# A minibinder against a Terrabacteria integrase

The binder covers a surface of a Terrabacteria group integrase where helices meet strands and loops. Aromatic and other nonpolar side chains lie there among several acidic ones.

Target sequence: MKNDHSLCLIGEKEGFTPEIGRLISMMDYVRHTTEEEIKGLTIEQLDFKLDEKGNSIGMLLQHMAATEKAFQIMTFEEREMNDAEWNELSVGLNLDERAKREVHGHDLDYYWSELSFVRAQTRDEFRKKDDDWLEGVTPFGWDERANHYFKWFHVMEDEISHRGQIRLIKRRLTT

Starting binder sequence: ERRLFRLLMSLFLENGVDYDDVDSLARPRARAYFARRGEDDEETIDLFVARFKFFYRFQRHLRR

Structure prediction before any mutation:
Amino acid sequence: MKNDHSLCLIGEKEGFTPEIGRLISMMDYVRHTTEEEIKGLTIEQLDFKLDEKGNSIGMLLQHMAATEKAFQIMTFEEREMNDAEWNELSVGLNLDERAKREVHGHDLDYYWSELSFVRAQTRDEFRKKDDDWLEGVTPFGWDERANHYFKWFHVMEDEISHRGQIRLIKRRLTT
Amino acid sequence: ERRLFRLLMSLFLENGVDYDDVDSLARPRARAYFARRGEDDEETIDLFVARFKFFYRFQRHLRR
Repeated sequence: MKNDHSLCLIGEKEGFTPEIGRLISMMDYVRHTTEEEIKGLTIEQLDFKLDEKGNSIGMLLQHMAATEKAFQIMTFEEREMNDAEWNELSVGLNLDERAKREVHGHDLDYYWSELSFVRAQTRDEFRKKDDDWLEGVTPFGWDERANHYFKWFHVMEDEISHRGQIRLIKRRLTT
Repeated sequence: ERRLFRLLMSLFLENGVDYDDVDSLARPRARAYFARRGEDDEETIDLFVARFKFFYRFQRHLRR
């Protein structure tokens, strides 16, 4: 097996059309940086908050999985989420007081398993798409529209932002 | 409920409402709206507010 220097080669991926492959290669690098930041964190560290308004690392990880799942529905099924889907995902999505009350006490494997499972579903669906699909435009919040390319770019850029937040939180851990 | 969503979104964007204030400002208005329709159970209000908060974050960026 070659080393993972391929993470620094943004480009086409076997089994995907060119633009989807480039998107996936970028998402792979981003996910690698998340994985490196969270290795070895304990439940206590995952639950730590900088202050009463702060998000914990666990909340951010659950948010990233919920965000990706929400965008799977909105892009692969090209529809708004229904009430049951909102009820299931909103704990992770909104990074709010409900999330602060309910997202705690889980180990790293809990969060990583969900992130990995959702990402595997994403890759399976991307294999079925072509680059023209990325240009498809669907509703985004009733009064706005966004194409699939923007929505999947957002999944990635959201993770980059939260990985930066994870680094800040880690500097304040008392290990 | 689409009409309420649009009205609140426009109002909150025009006033630059901080994300941390969105729930406390939106929830009473959603409650009043659904109460007029006899549909004001807490789950209904919670789902409306959850949807509203999710899209508010995006639309603040798009509307700057």

The binder's third helix lies across target W86, N94 and F140, while its first helix meets the target loop carrying W142 and D143. All structures and effects on binding here are a prediction model's presumably reasonable guesses, not measurements. Each step mutates the parent sequence, meaning the best design so far, and is compared with it.

## The polar side chains of helix 3

What does R51K do in the middle of helix 3?

Result: It is expected to make no real difference, and is not kept. Lysine, like arginine, forms a salt bridge with target D83 and rests against target W86. Both offer a positive charge on a long, flexible stem.

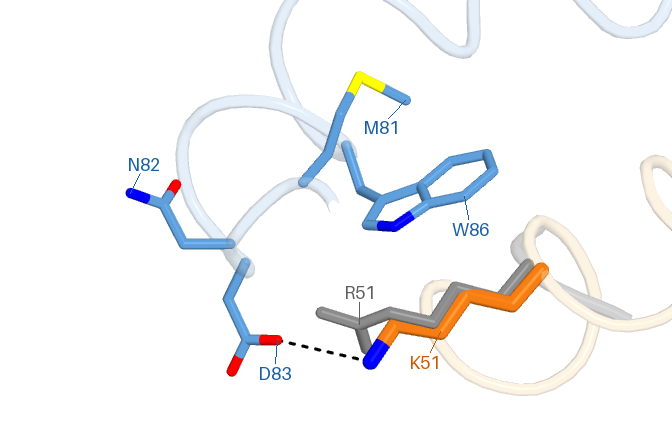
R51K near target D83 and W86, with the old side chain gray, the new one orange and target residues blue. The close-ups each come from a single predicted structure, whose polar contacts are dashed; a bond that most other predictions lack is treated as absent in the text.

What about R57N, further along the helix?

Result: The prediction is about level, so the parent sequence stays. Arginine only grazes target H63 and L93, and the shorter asparagine has no lasting partner. Elsewhere, binder E1 meets target W142, and binder R63 loses its salt bridge to target E144.

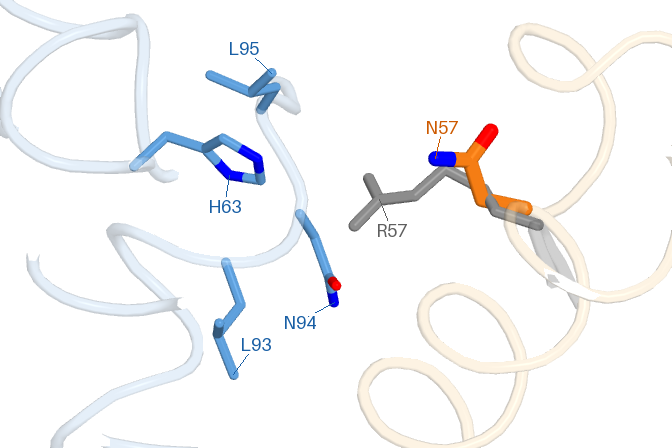
R57N beside target H63, L93 and N94.

How do Q59M and H61Q fare together near the helix's end?

Result: The pair is expected to help, and both enter the parent sequence. Methionine lies against target E144 as glutamine did, while position 61 engages the target in neither form. Binder F54 gains a backbone hydrogen bond to target N94, and binder R63 loses its bridge to target E144. A less polar side chain may suit position 59, but neither mutation is tested alone.

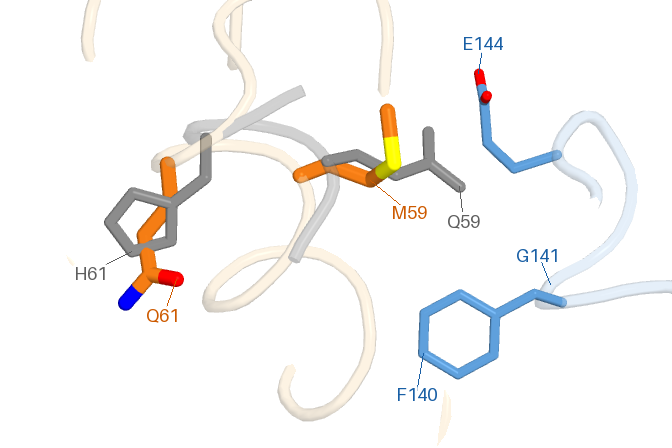
Q59M and H61Q with target F140, G141 and E144.

## Helix 1 and the target's W142 loop

What follows from R6K in helix 1?

Result: Predicted binding hardly moves, and R6 stays. Lysine preserves the salt bridge to target D143 and adds contact with target W142, to no evident benefit.

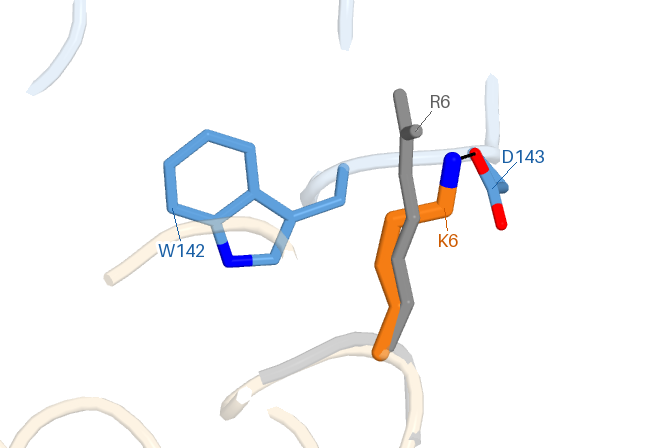
R6K next to target W142 and D143.

And R6H at the same position?

Result: This too is expected to be neutral, and is set aside. Histidine replaces the salt bridge to target D143 with a hydrogen bond, suggesting that a full charge is dispensable here.

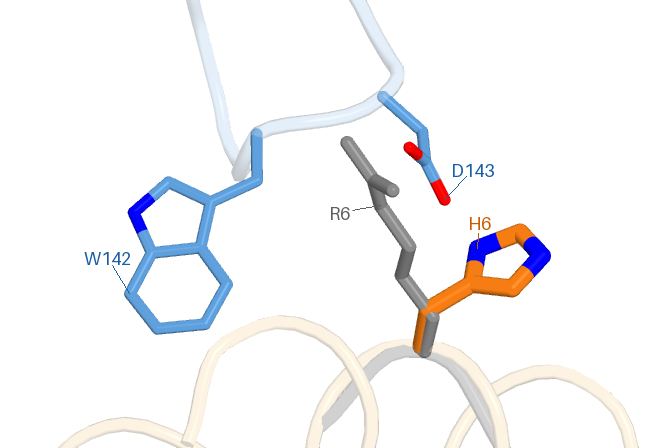
R6H next to target W142 and D143.

Does E1R, a charge reversal at the binder's N-terminus, matter?

Result: No appreciable effect is expected, so E1 remains. Neither side chain settles against the target, which may explain the indifference to charge.

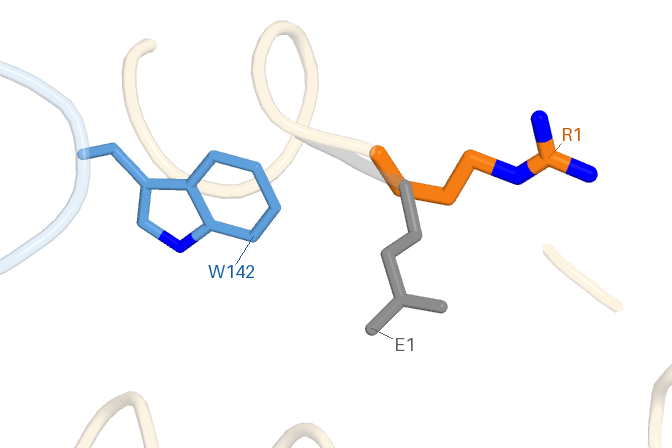
E1R with target W142.

## Around target W86 and W142

What happens with L47K, early in helix 3?

Result: The mutation is expected to hurt and is dropped. Leucine fits against target D83, W86 and N87, whereas lysine touches only D83, forming a salt bridge. Binder F54 also loses its backbone hydrogen bond to target N94, although binder R51 gains contact with target W142. The new charge pair apparently cannot replace leucine's broader packing.

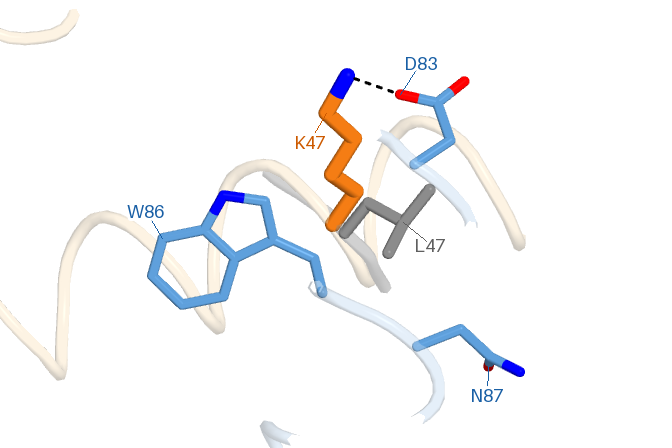
L47K among target D83, W86 and N87.

What if R6K and R51K are combined?

Result: Together they are expected neither to help nor to hurt, and neither is retained. The lysines maintain their respective salt bridges to target D143 and D83. Binder K51 still leans on target W86, and binder K6 again reaches target W142.

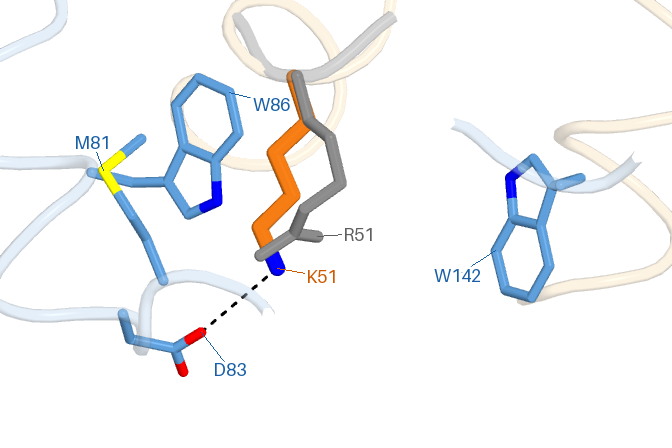
R51K with target D83, W86 and W142.

How does helix 1 take F5L?

Result: The design is predicted to do about as well as before, and F5 stays. Phenylalanine's contact with target W142 disappears with the smaller leucine, so this aromatic pairing seems to contribute little.

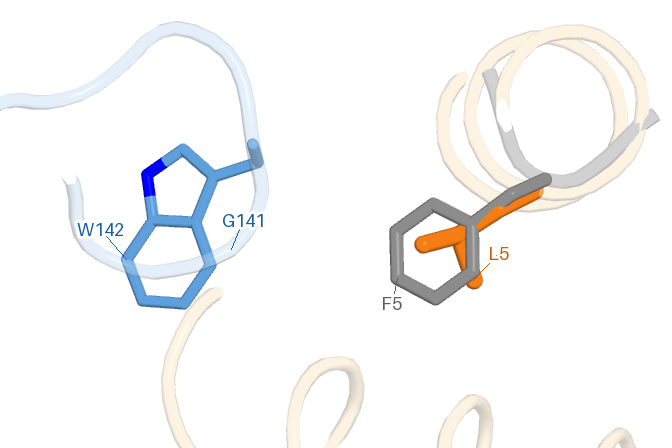
F5L near target G141 and W142.

## Helix 3 across target L93 and F140

What comes of pairing R51F with F58S in helix 3?

Result: This step is expected to hurt badly and is discarded. In the parent sequence, R51 pairs with target D83 and touches target W86, while F58 sits against target F140, F150 and H154. The mutant cannot be placed reliably on the target, so its contacts are unknown. A small polar serine may leave the aromatic patch uncovered, or a rigid ring may fit poorly at 51; the step does not separate the two.

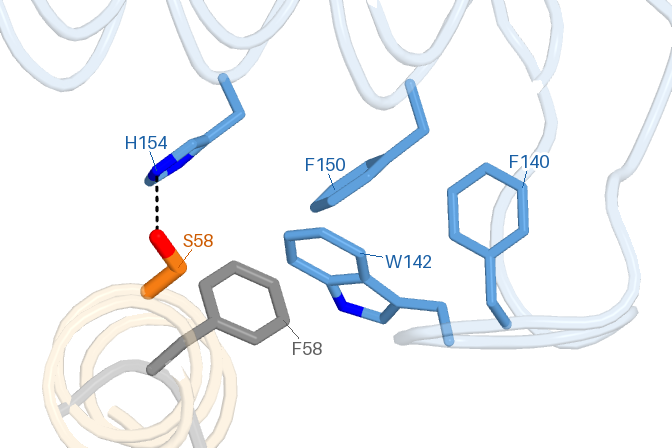
F58S facing target F140, F150 and H154.

What about E1Y at the N-terminus with R57H in helix 3?

Result: The combination is expected to hurt, leaving the parent sequence unchanged. Tyrosine finds target W142, where glutamate had no stable contact, but histidine loses the hydrogen bond that R57 now makes to the backbone of target L93. Binder K53 also stops nestling against target D96, and binder F54 loses its backbone bond to target N94. Loosening along this target loop is a plausible cause, though neither mutation can be blamed alone.

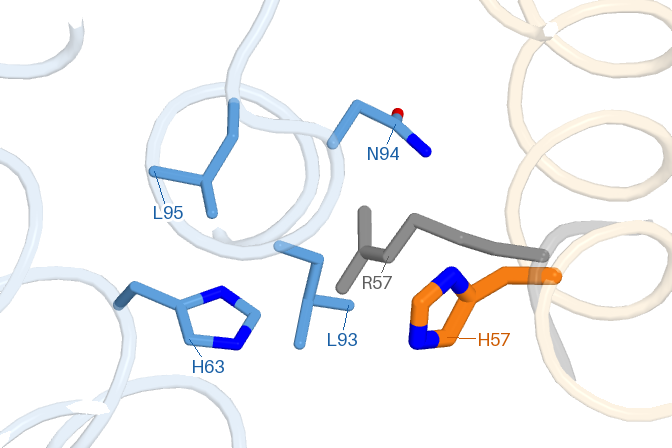
R57H beside target H63, L93 and N94.

What does a larger ring, F55W, do in helix 3?

Result: It is expected to help and is carried forward. Tryptophan keeps phenylalanine's contacts with target F140 and G141 and trades target W86 for M74. The broader ring may better span the space between the target's helix and strand. Meanwhile, binder E43 gains a hydrogen bond to target N87 and binder R63 regains its bridge to target E144. Binder R6 loses its bridge to target D143, and binder L47 parts from target N87.

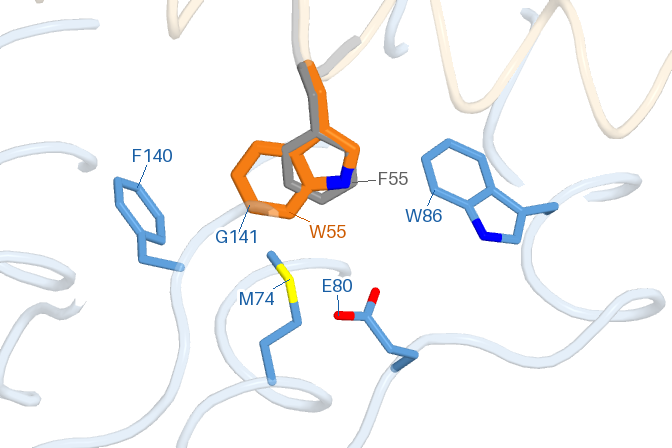
F55W among target M74, W86, F140 and G141.

And F58I, one helical turn away?

Result: Isoleucine is expected to help, and joins the parent sequence. Of phenylalanine's neighbors, target F140, F150 and H154, it keeps only F140, so local contacts do not explain the gain. The compact nonpolar side chain may let the binder settle differently: binder F54 now meets target F71, binder L13 reaches target W142, and binder R2 forms a salt bridge with target E80.

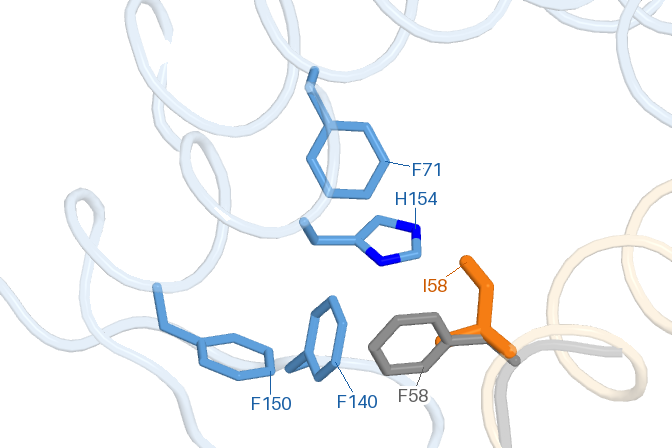
F58I with target F71, F140, F150 and H154.

## The acidic rim beside target W86

How does R51K behave with W55 and I58 in place?

Result: Little change is expected, and R51 stays. Arginine now pairs with target E80, while lysine pairs with target D83, and both touch target W86. Contacts from binder L13 to target W142 and from binder M59 to target G141 lapse without apparent cost.

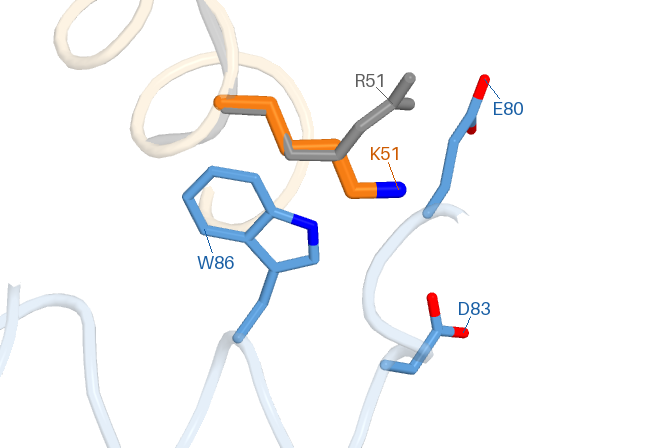
R51K near target E80, D83 and W86.

What if R51K comes with R63Y in the binder's tail?

Result: The expected effect is neutral, so neither is adopted. Lysine again shifts the salt bridge from target E80 to D83, and binder R2 loses its own bridge to target E80. Binder R63 has no firm partner by this stage, whereas tyrosine lies against target W142 and E144 and hydrogen bonds to the latter. These additions bring no net predicted gain.

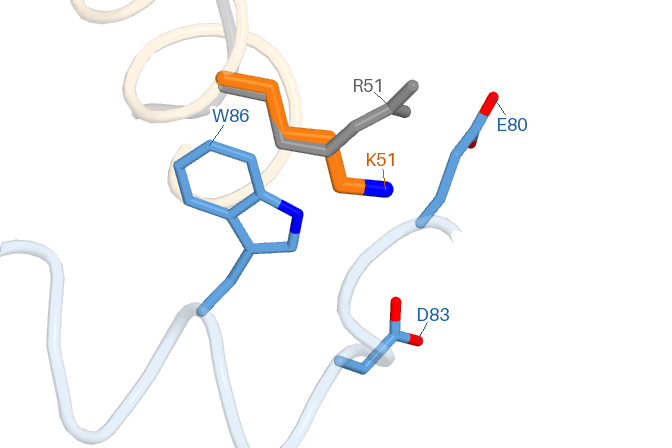
R51K with target E80, D83 and W86.

What does removing the charge with R51V do?

Result: It is expected to leave binding much the same, and is not kept. Valine gives up the bridge to target E80 but still touches target W86, while binder E43 loses its hydrogen bond to target N87. Arginine, lysine and valine all share the W86 contact, which may matter more than charge.

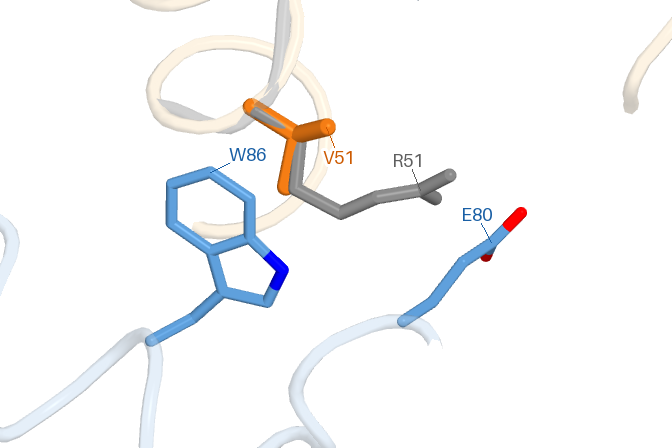
R51V beside target E80 and W86.

## The whole interface

The best design carries F55W, I58 in place of F58, Q59M and H61Q. It is predicted to bind far better than the start, with a confidently modelled interface.

Final binder sequence: ERRLFRLLMSLFLENGVDYDDVDSLARPRARAYFARRGEDDEETIDLFVARFKFWYRIMRQLRR

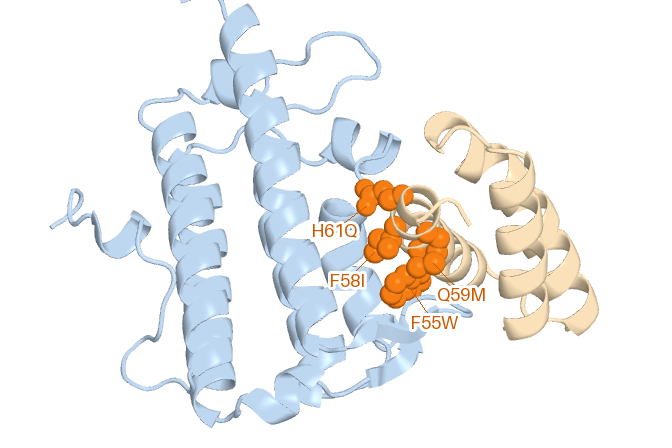
The final complex, with the target pale blue, the binder pale orange and the side chains that differ from the start as orange spheres.

The predictions favor a nonpolar face on binder helix 3. Leucine at 47 covers target D83 and W86, and phenylalanine at 54, never varied, lies among target F71, M74, W86 and L93. Around target F140, they favor a broad tryptophan at 55 and a compact isoleucine at 58. Methionine at 59 joins this patch, though its support comes only in combination with Q61.

Polar contacts to the target's L93 to D96 loop also seem worth preserving. Binder Y19, A50 and F54 hydrogen bond to target N94, and binder K53 pairs with target D96. Binder positions 5, 6 and 51 tolerate the single mutations tried, and the salt bridges at 6 and 51 appear optional.

The predictions disfavor lysine at 47, the pair E1Y and R57H, and above all R51F with F58S. On this surface they tend to reward well-fitted nonpolar side chains in the center over extra contacts at the edge.